# Shaping a nanobody against tRNA 2-thiouridine synthesizing protein A

A glutamate near the N-terminus of tRNA 2-thiouridine synthesizing protein A lay in a nest of nanobody arginines and aromatic rings. Beyond it, the binding site stretched across a partly hydrophobic sheet to a charged edge. The structures and binding effects described here are computed predictions, not laboratory observations.

Target: MDETSVTEVDVRGLRCPLPALRTLKALRRAPAGGVLNVLADDPLARIDVPNAAREAGAELLAIRPEGAGLSFLIRSAGPNSDPRA

Starting nanobody: QVQLQESGGGLVQPGGSLRLSCAASGFTIDDYFMRWYRQAPGEEREFVAFIFSIVNLINYADSVKGRFTISRDNGKNTLYLQMNSLKPEDTAVYFCVASRTNSNRSWGQGTQVTVSS

Numbering is sequential along each chain, with no antibody scheme applied. The glutamate, target Glu3, formed salt bridges with binder Arg35 and Arg105, hydrogen-bonded to Tyr37 and leaned against Phe47. The binder's CDR2 loop covered target Val35, Leu61 and Leu73, while CDR3 reached Glu8, Leu39 and Glu66. Each mutant was made from the current lead, the best nanobody up to that point.

## The N-terminal tail and the sheet beside it

R35F with I54L was expected to help. In CDR1, position 35 traded its salt bridge to target Glu3 for packing against Thr4. In CDR2, Leu54 kept the contact with target Leu73 but not Arg64. The contacts offered no clear reason for the gain, and both mutations were carried into the current lead.

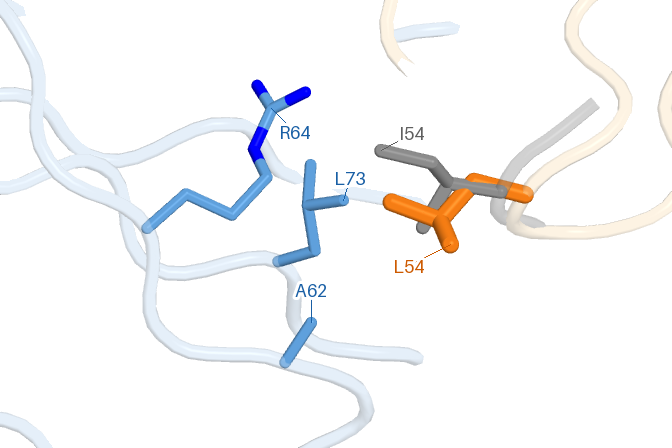
I54L beside target Ala62, Arg64 and Leu73, with the old side chain gray, the new one orange and target residues blue. Only one of the repeated predictions is pictured each time, with dashes for its possible hydrogen bonds; the text follows the consensus of the predictions, so the two can differ.

L57F with R100Q was predicted to be very harmful, leaving no reliable binding pose. Binder Leu57 had rested on target Val35. Binder Arg100 had paired with target Glu66 and hydrogen-bonded to Pro65's backbone, despite the nearby positive charge of Arg64. Glutamine would ease that repulsion but forfeit the salt bridge.

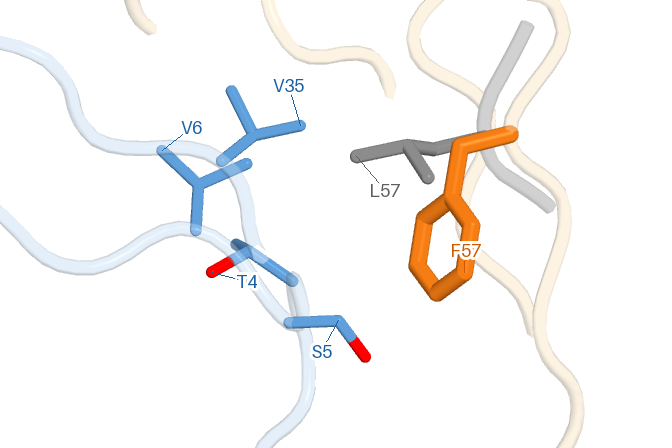
L57F overlaid on the lead's pose, near target Val6 and Val35.

F50V and R105G together were expected to hurt badly. Binder Phe50 had lain against target Glu3 and Thr4, and Arg105 had paired with that glutamate. The complex became uncertain, perhaps because the tail lost both aromatic cover and a countercharge.

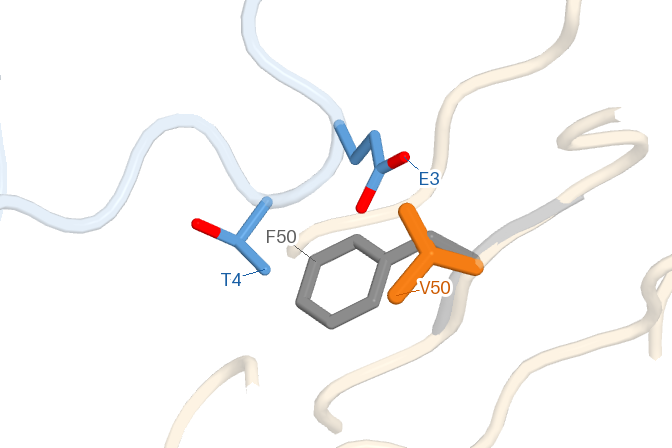
F50V on the lead's pose, beside target Glu3 and Thr4.

## The charged edge and the CDR2 face

For F50Y with R100N, the prediction was severe harm, with no dependable pose. Tyrosine adds a hydroxyl to the ring that had met target Glu3 and Thr4, while short, neutral asparagine cannot reproduce arginine's salt bridge to Glu66. Either could have been responsible.

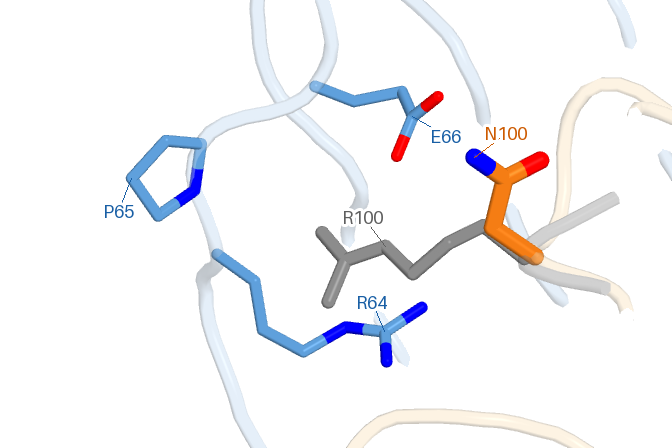
R100N on the lead's pose, facing target Arg64, Pro65 and Glu66.

Pairing F50L with R100L was predicted to be very harmful and left the binding mode unresolved. Leucine offers no flat ring to the target's tail, and no charge or side-chain hydrogen bond to its polar edge.

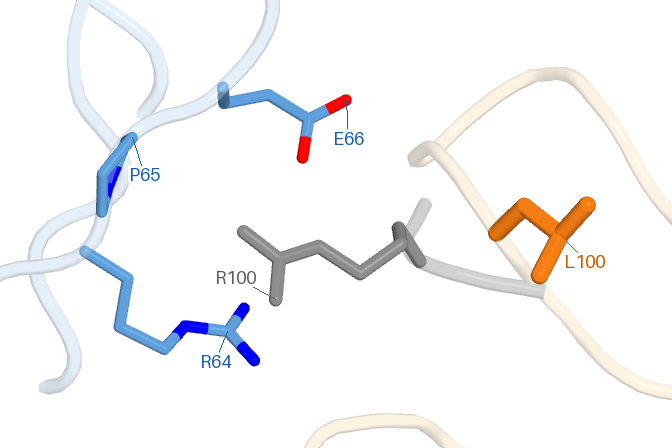
R100L overlaid near target Arg64, Pro65 and Glu66.

L57I with R105E was expected to hurt greatly. Isoleucine reshaped the side chain facing target Val35, and glutamate reversed the charge facing Glu3. Repulsion was a plausible cause, though no trustworthy pose emerged to show it.

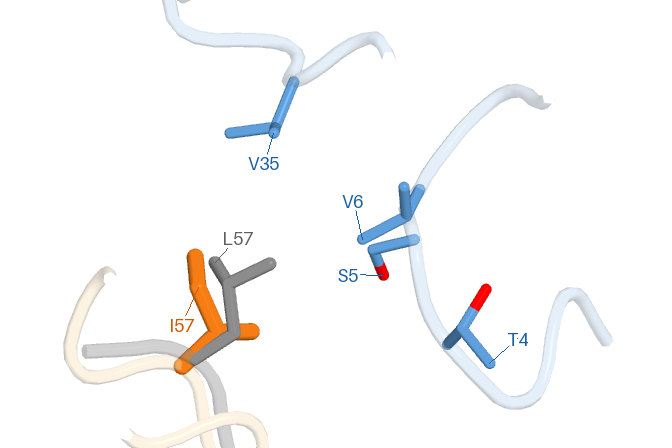
L57I on the lead's pose, near target Val6 and Val35.

The combination of F50V, L54V and N59G was predicted to do serious harm. These CDR2 positions had touched target Thr4, covered Leu73 and hydrogen-bonded to Glu3's backbone, respectively. Shrinking them together may have removed too much surface for the binder to settle.

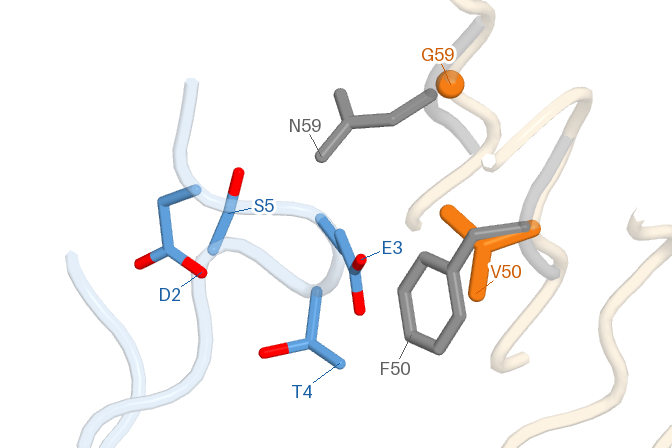
N59G and F50V overlaid beside target Asp2 through Ser5.

## Across the sheet, from CDR1 to CDR3

D31P with F33Y was expected to hurt sharply, and the binder's placement became unclear. Binder Asp31 had made a backbone hydrogen bond with target Arg64, and Phe33 had contacted Val6. Proline may have distorted CDR1, or tyrosine's hydroxyl may have suited the hydrophobic spot poorly.

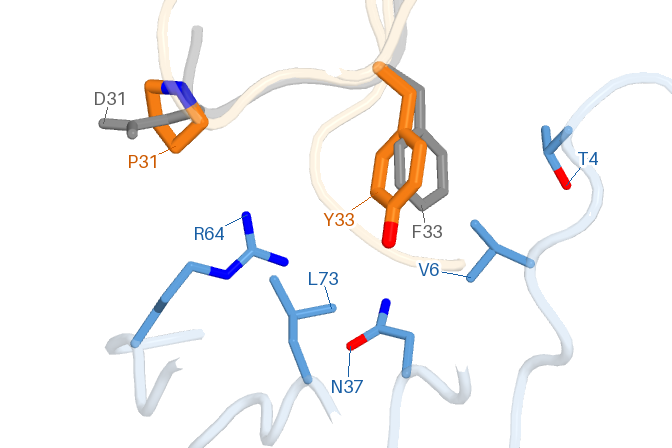
F33Y and D31P on the lead's pose, near target Val6, Asn37 and Arg64.

Substantial harm was predicted for N59V with R100L, which yielded no convincing complex. Hydrocarbon side chains cannot replace the hydrogen bonds that these positions had donated to the target backbone at Glu3 and Pro65, or the salt bridge to Glu66.

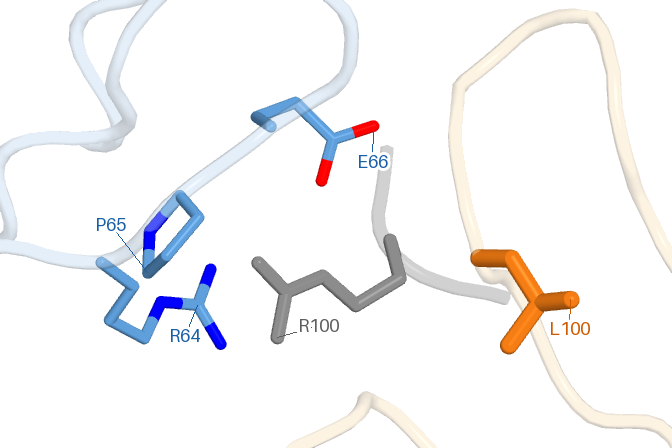
R100L placed on the lead's pose by target Arg64, Pro65 and Glu66.

L57V plus R105Y was predicted to be very harmful. Valine has less reach toward target Val35, and tyrosine cannot balance the charge of Glu3. With the pose uncertain, both remained only possible explanations.

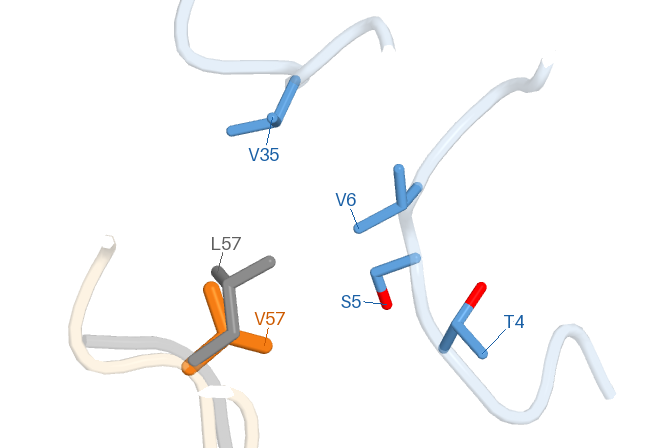
L57V overlaid near target Ser5, Val6 and Val35.

F35R, L57I and N102L together were expected to hurt. Binder Arg35 regained its salt bridge to target Glu3 in place of the Thr4 contact, and Ile57 still met Val35. Binder Leu102 kept its contacts with target Glu8 and added Val6, but Arg100 lost a backbone hydrogen bond to target Asn37. Attractive local contacts did not add up to a better design.

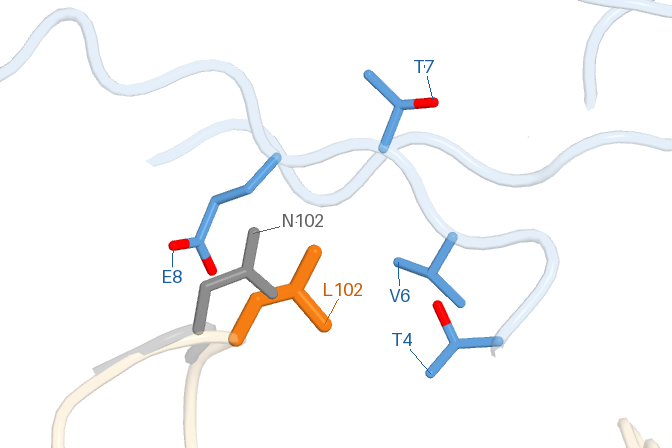
N102L beside target Val6 and Glu8.

L57N with R100Q was predicted to hurt severely, giving no settled pose. The mutations put a polar amide opposite hydrophobic target Val35 and removed the charge opposite Glu66, plausibly weakening separate parts of the interface at once.

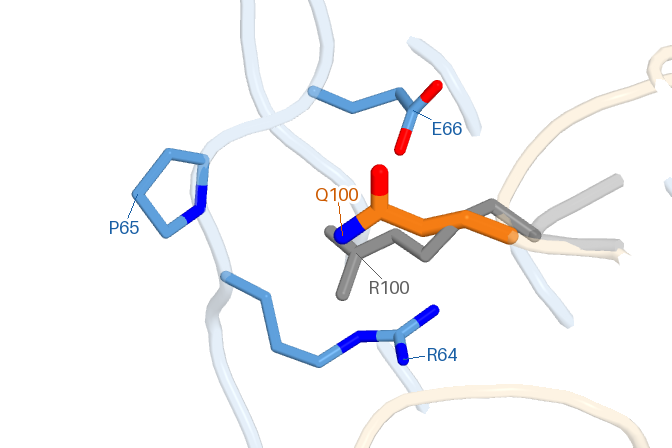
R100Q overlaid near target Arg64, Pro65 and Glu66.

In CDR3, R100G with T101V was expected to be very harmful and left the complex poorly defined. Glycine removes the side chain that had reached target Pro65 and Glu66, and may loosen the loop. Valine keeps roughly the shape of binder Thr101, which had touched target Leu39, but lacks its hydroxyl.

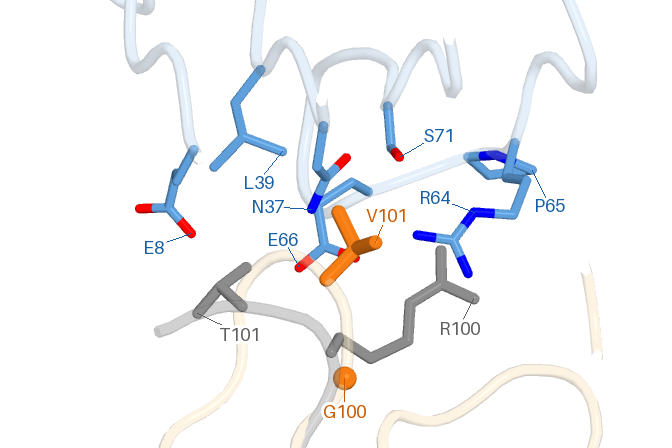
R100G and T101V on the lead's pose, near target Leu39, Pro65 and Glu66.

## From the tail into the first strand

L57M, N59Q and N102K were predicted to be helpful as a set, and all joined the current lead. Flexible Met57 kept target Val35 while reaching Ser5 and Val6. Gln59 exchanged the hydrogen bond to target Glu3's backbone for packing on Thr4 and bonds to Ser5's backbone and side chain. Lys102 held on to target Glu8 and added a salt bridge to Asp2.

Elsewhere, binder Phe33 gained contact with target Asn37 and Phe50 with Val6, while Phe35 left Thr4. Longer side chains seemed to suit this stretch, though no mutation could be credited alone.

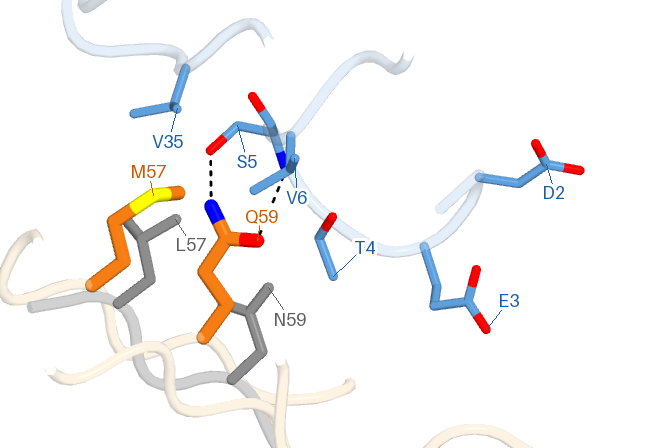
N59Q and L57M beside target Thr4, Ser5, Val6 and Val35.

F33A with F52M was expected to hurt considerably. Binder Phe33 had covered target Val6 and Asn37, and Phe52 had rested on Leu73. No reliable pose remained, suggesting that one or both rings helped seat the nanobody on the sheet.

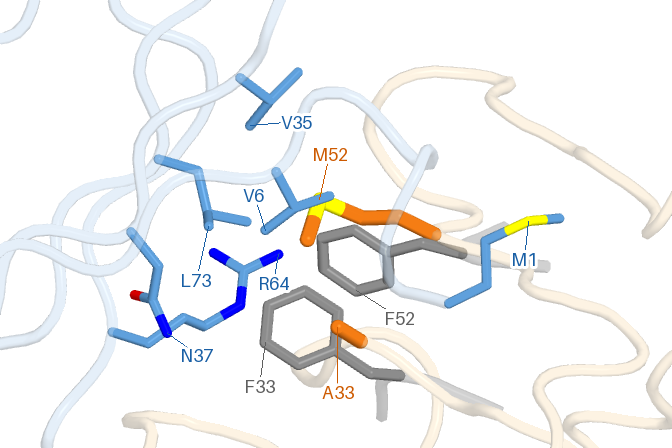
F52M and F33A with target Val6, Asn37 and Leu73.

S99T with K102Q was expected to help, and this mutant became the current lead. Binder Ser99 had lacked a consistent partner, whereas Thr99 just grazed target Met1. Gln102 gave up the salt bridge to target Asp2 but retained the packing and backbone hydrogen bond at Glu8. That bridge appeared dispensable, although these contacts did little to explain the improvement.

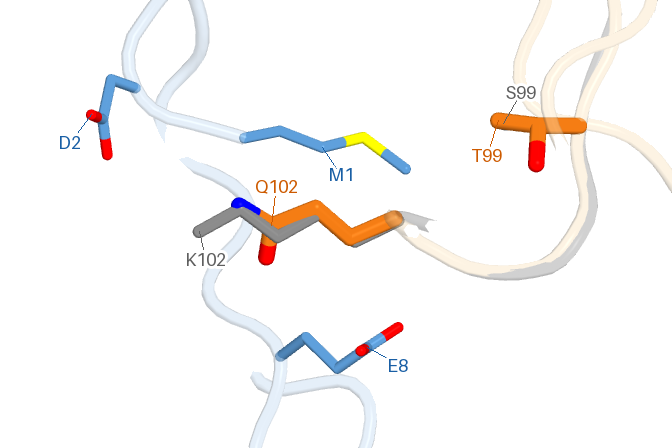
K102Q and S99T near target Met1, Asp2 and Glu8.

Q59N with Q102L was predicted to be very harmful. Asn59 returned to target Glu3's backbone, abandoning Thr4 and Ser5. Leu102 kept target Glu8 and added Val6, while binder Phe33 and Phe35 lost the contacts they had by then made with target Met1. A looser hold on the tail may have outweighed leucine's extra packing.

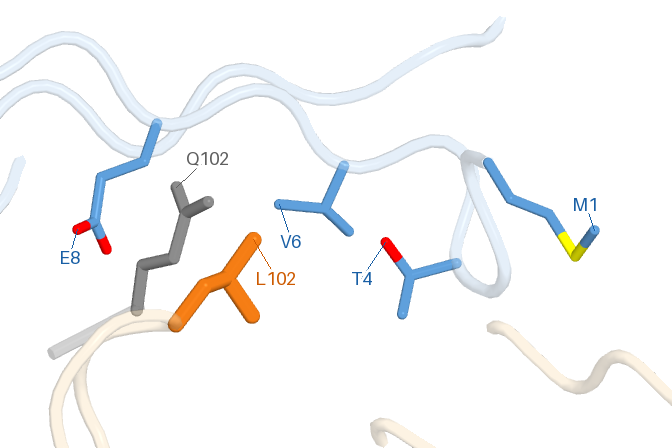
Q102L near target Met1, Val6 and Glu8.

F33W with Q102R was expected to hurt badly, with no clear binding mode. Tryptophan may have been too bulky for the space among target Met1, Val6 and Asn37. Arginine added length and charge near target Glu8, but lysine had been accommodated there, so charge alone seemed an unlikely cause.

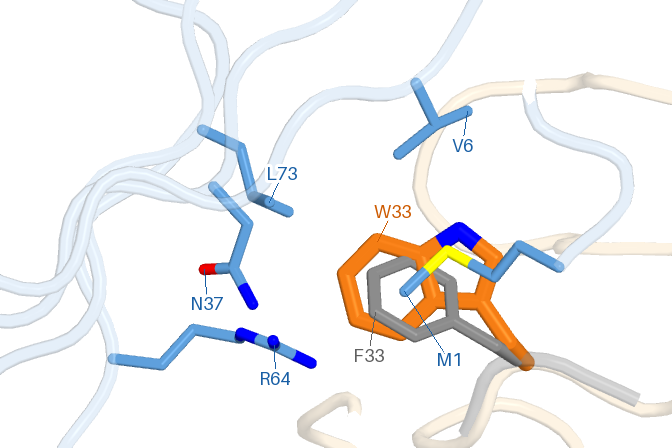
F33W among target Met1, Val6 and Asn37.

## The interface as a whole

The best design carried R35F, I54L, L57M, N59Q, S99T and N102Q, together predicted to be a large improvement on the start, with a confidently modelled interface.

Final nanobody: QVQLQESGGGLVQPGGSLRLSCAASGFTIDDYFMFWYRQAPGEEREFVAFIFSLVNMIQYADSVKGRFTISRDNGKNTLYLQMNSLKPEDTAVYFCVATRTQSNRSWGQGTQVTVSS

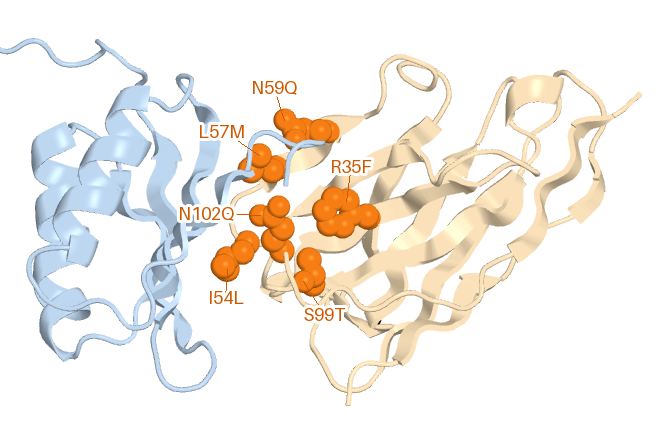
The final complex, with the target pale blue, the binder pale orange and side chains that differ from the start as orange spheres.

The predictions favor a binder that wraps the target's tail in aromatic rings and well-placed polar groups. Binder Phe33, Phe35 and Phe50 lined the stretch from target Met1 to Val6, while Tyr37, Phe47 and positively charged Arg105 held Glu3. Glutamines suited binder position 59, reaching target Ser5, and position 102, against Glu8. On the sheet, the predictions favor hydrophobic side chains: binder Phe52 and Leu54 over target Leu73, Val55 over Leu61, and Met57 over Val6 and Val35. At the edge, they favor binder Arg100 reaching target Pro65 and Glu66.

They argue against shrinking the rings at binder positions 33, 50 and 52, making those at 33 or 50 bulkier, or replacing Arg100 or Arg105, though each such mutation was tried only alongside others. Nor do they reward every salt bridge: the best design did without those from positions 35 and 102, and kept close packing and hydrogen bonds along the tail.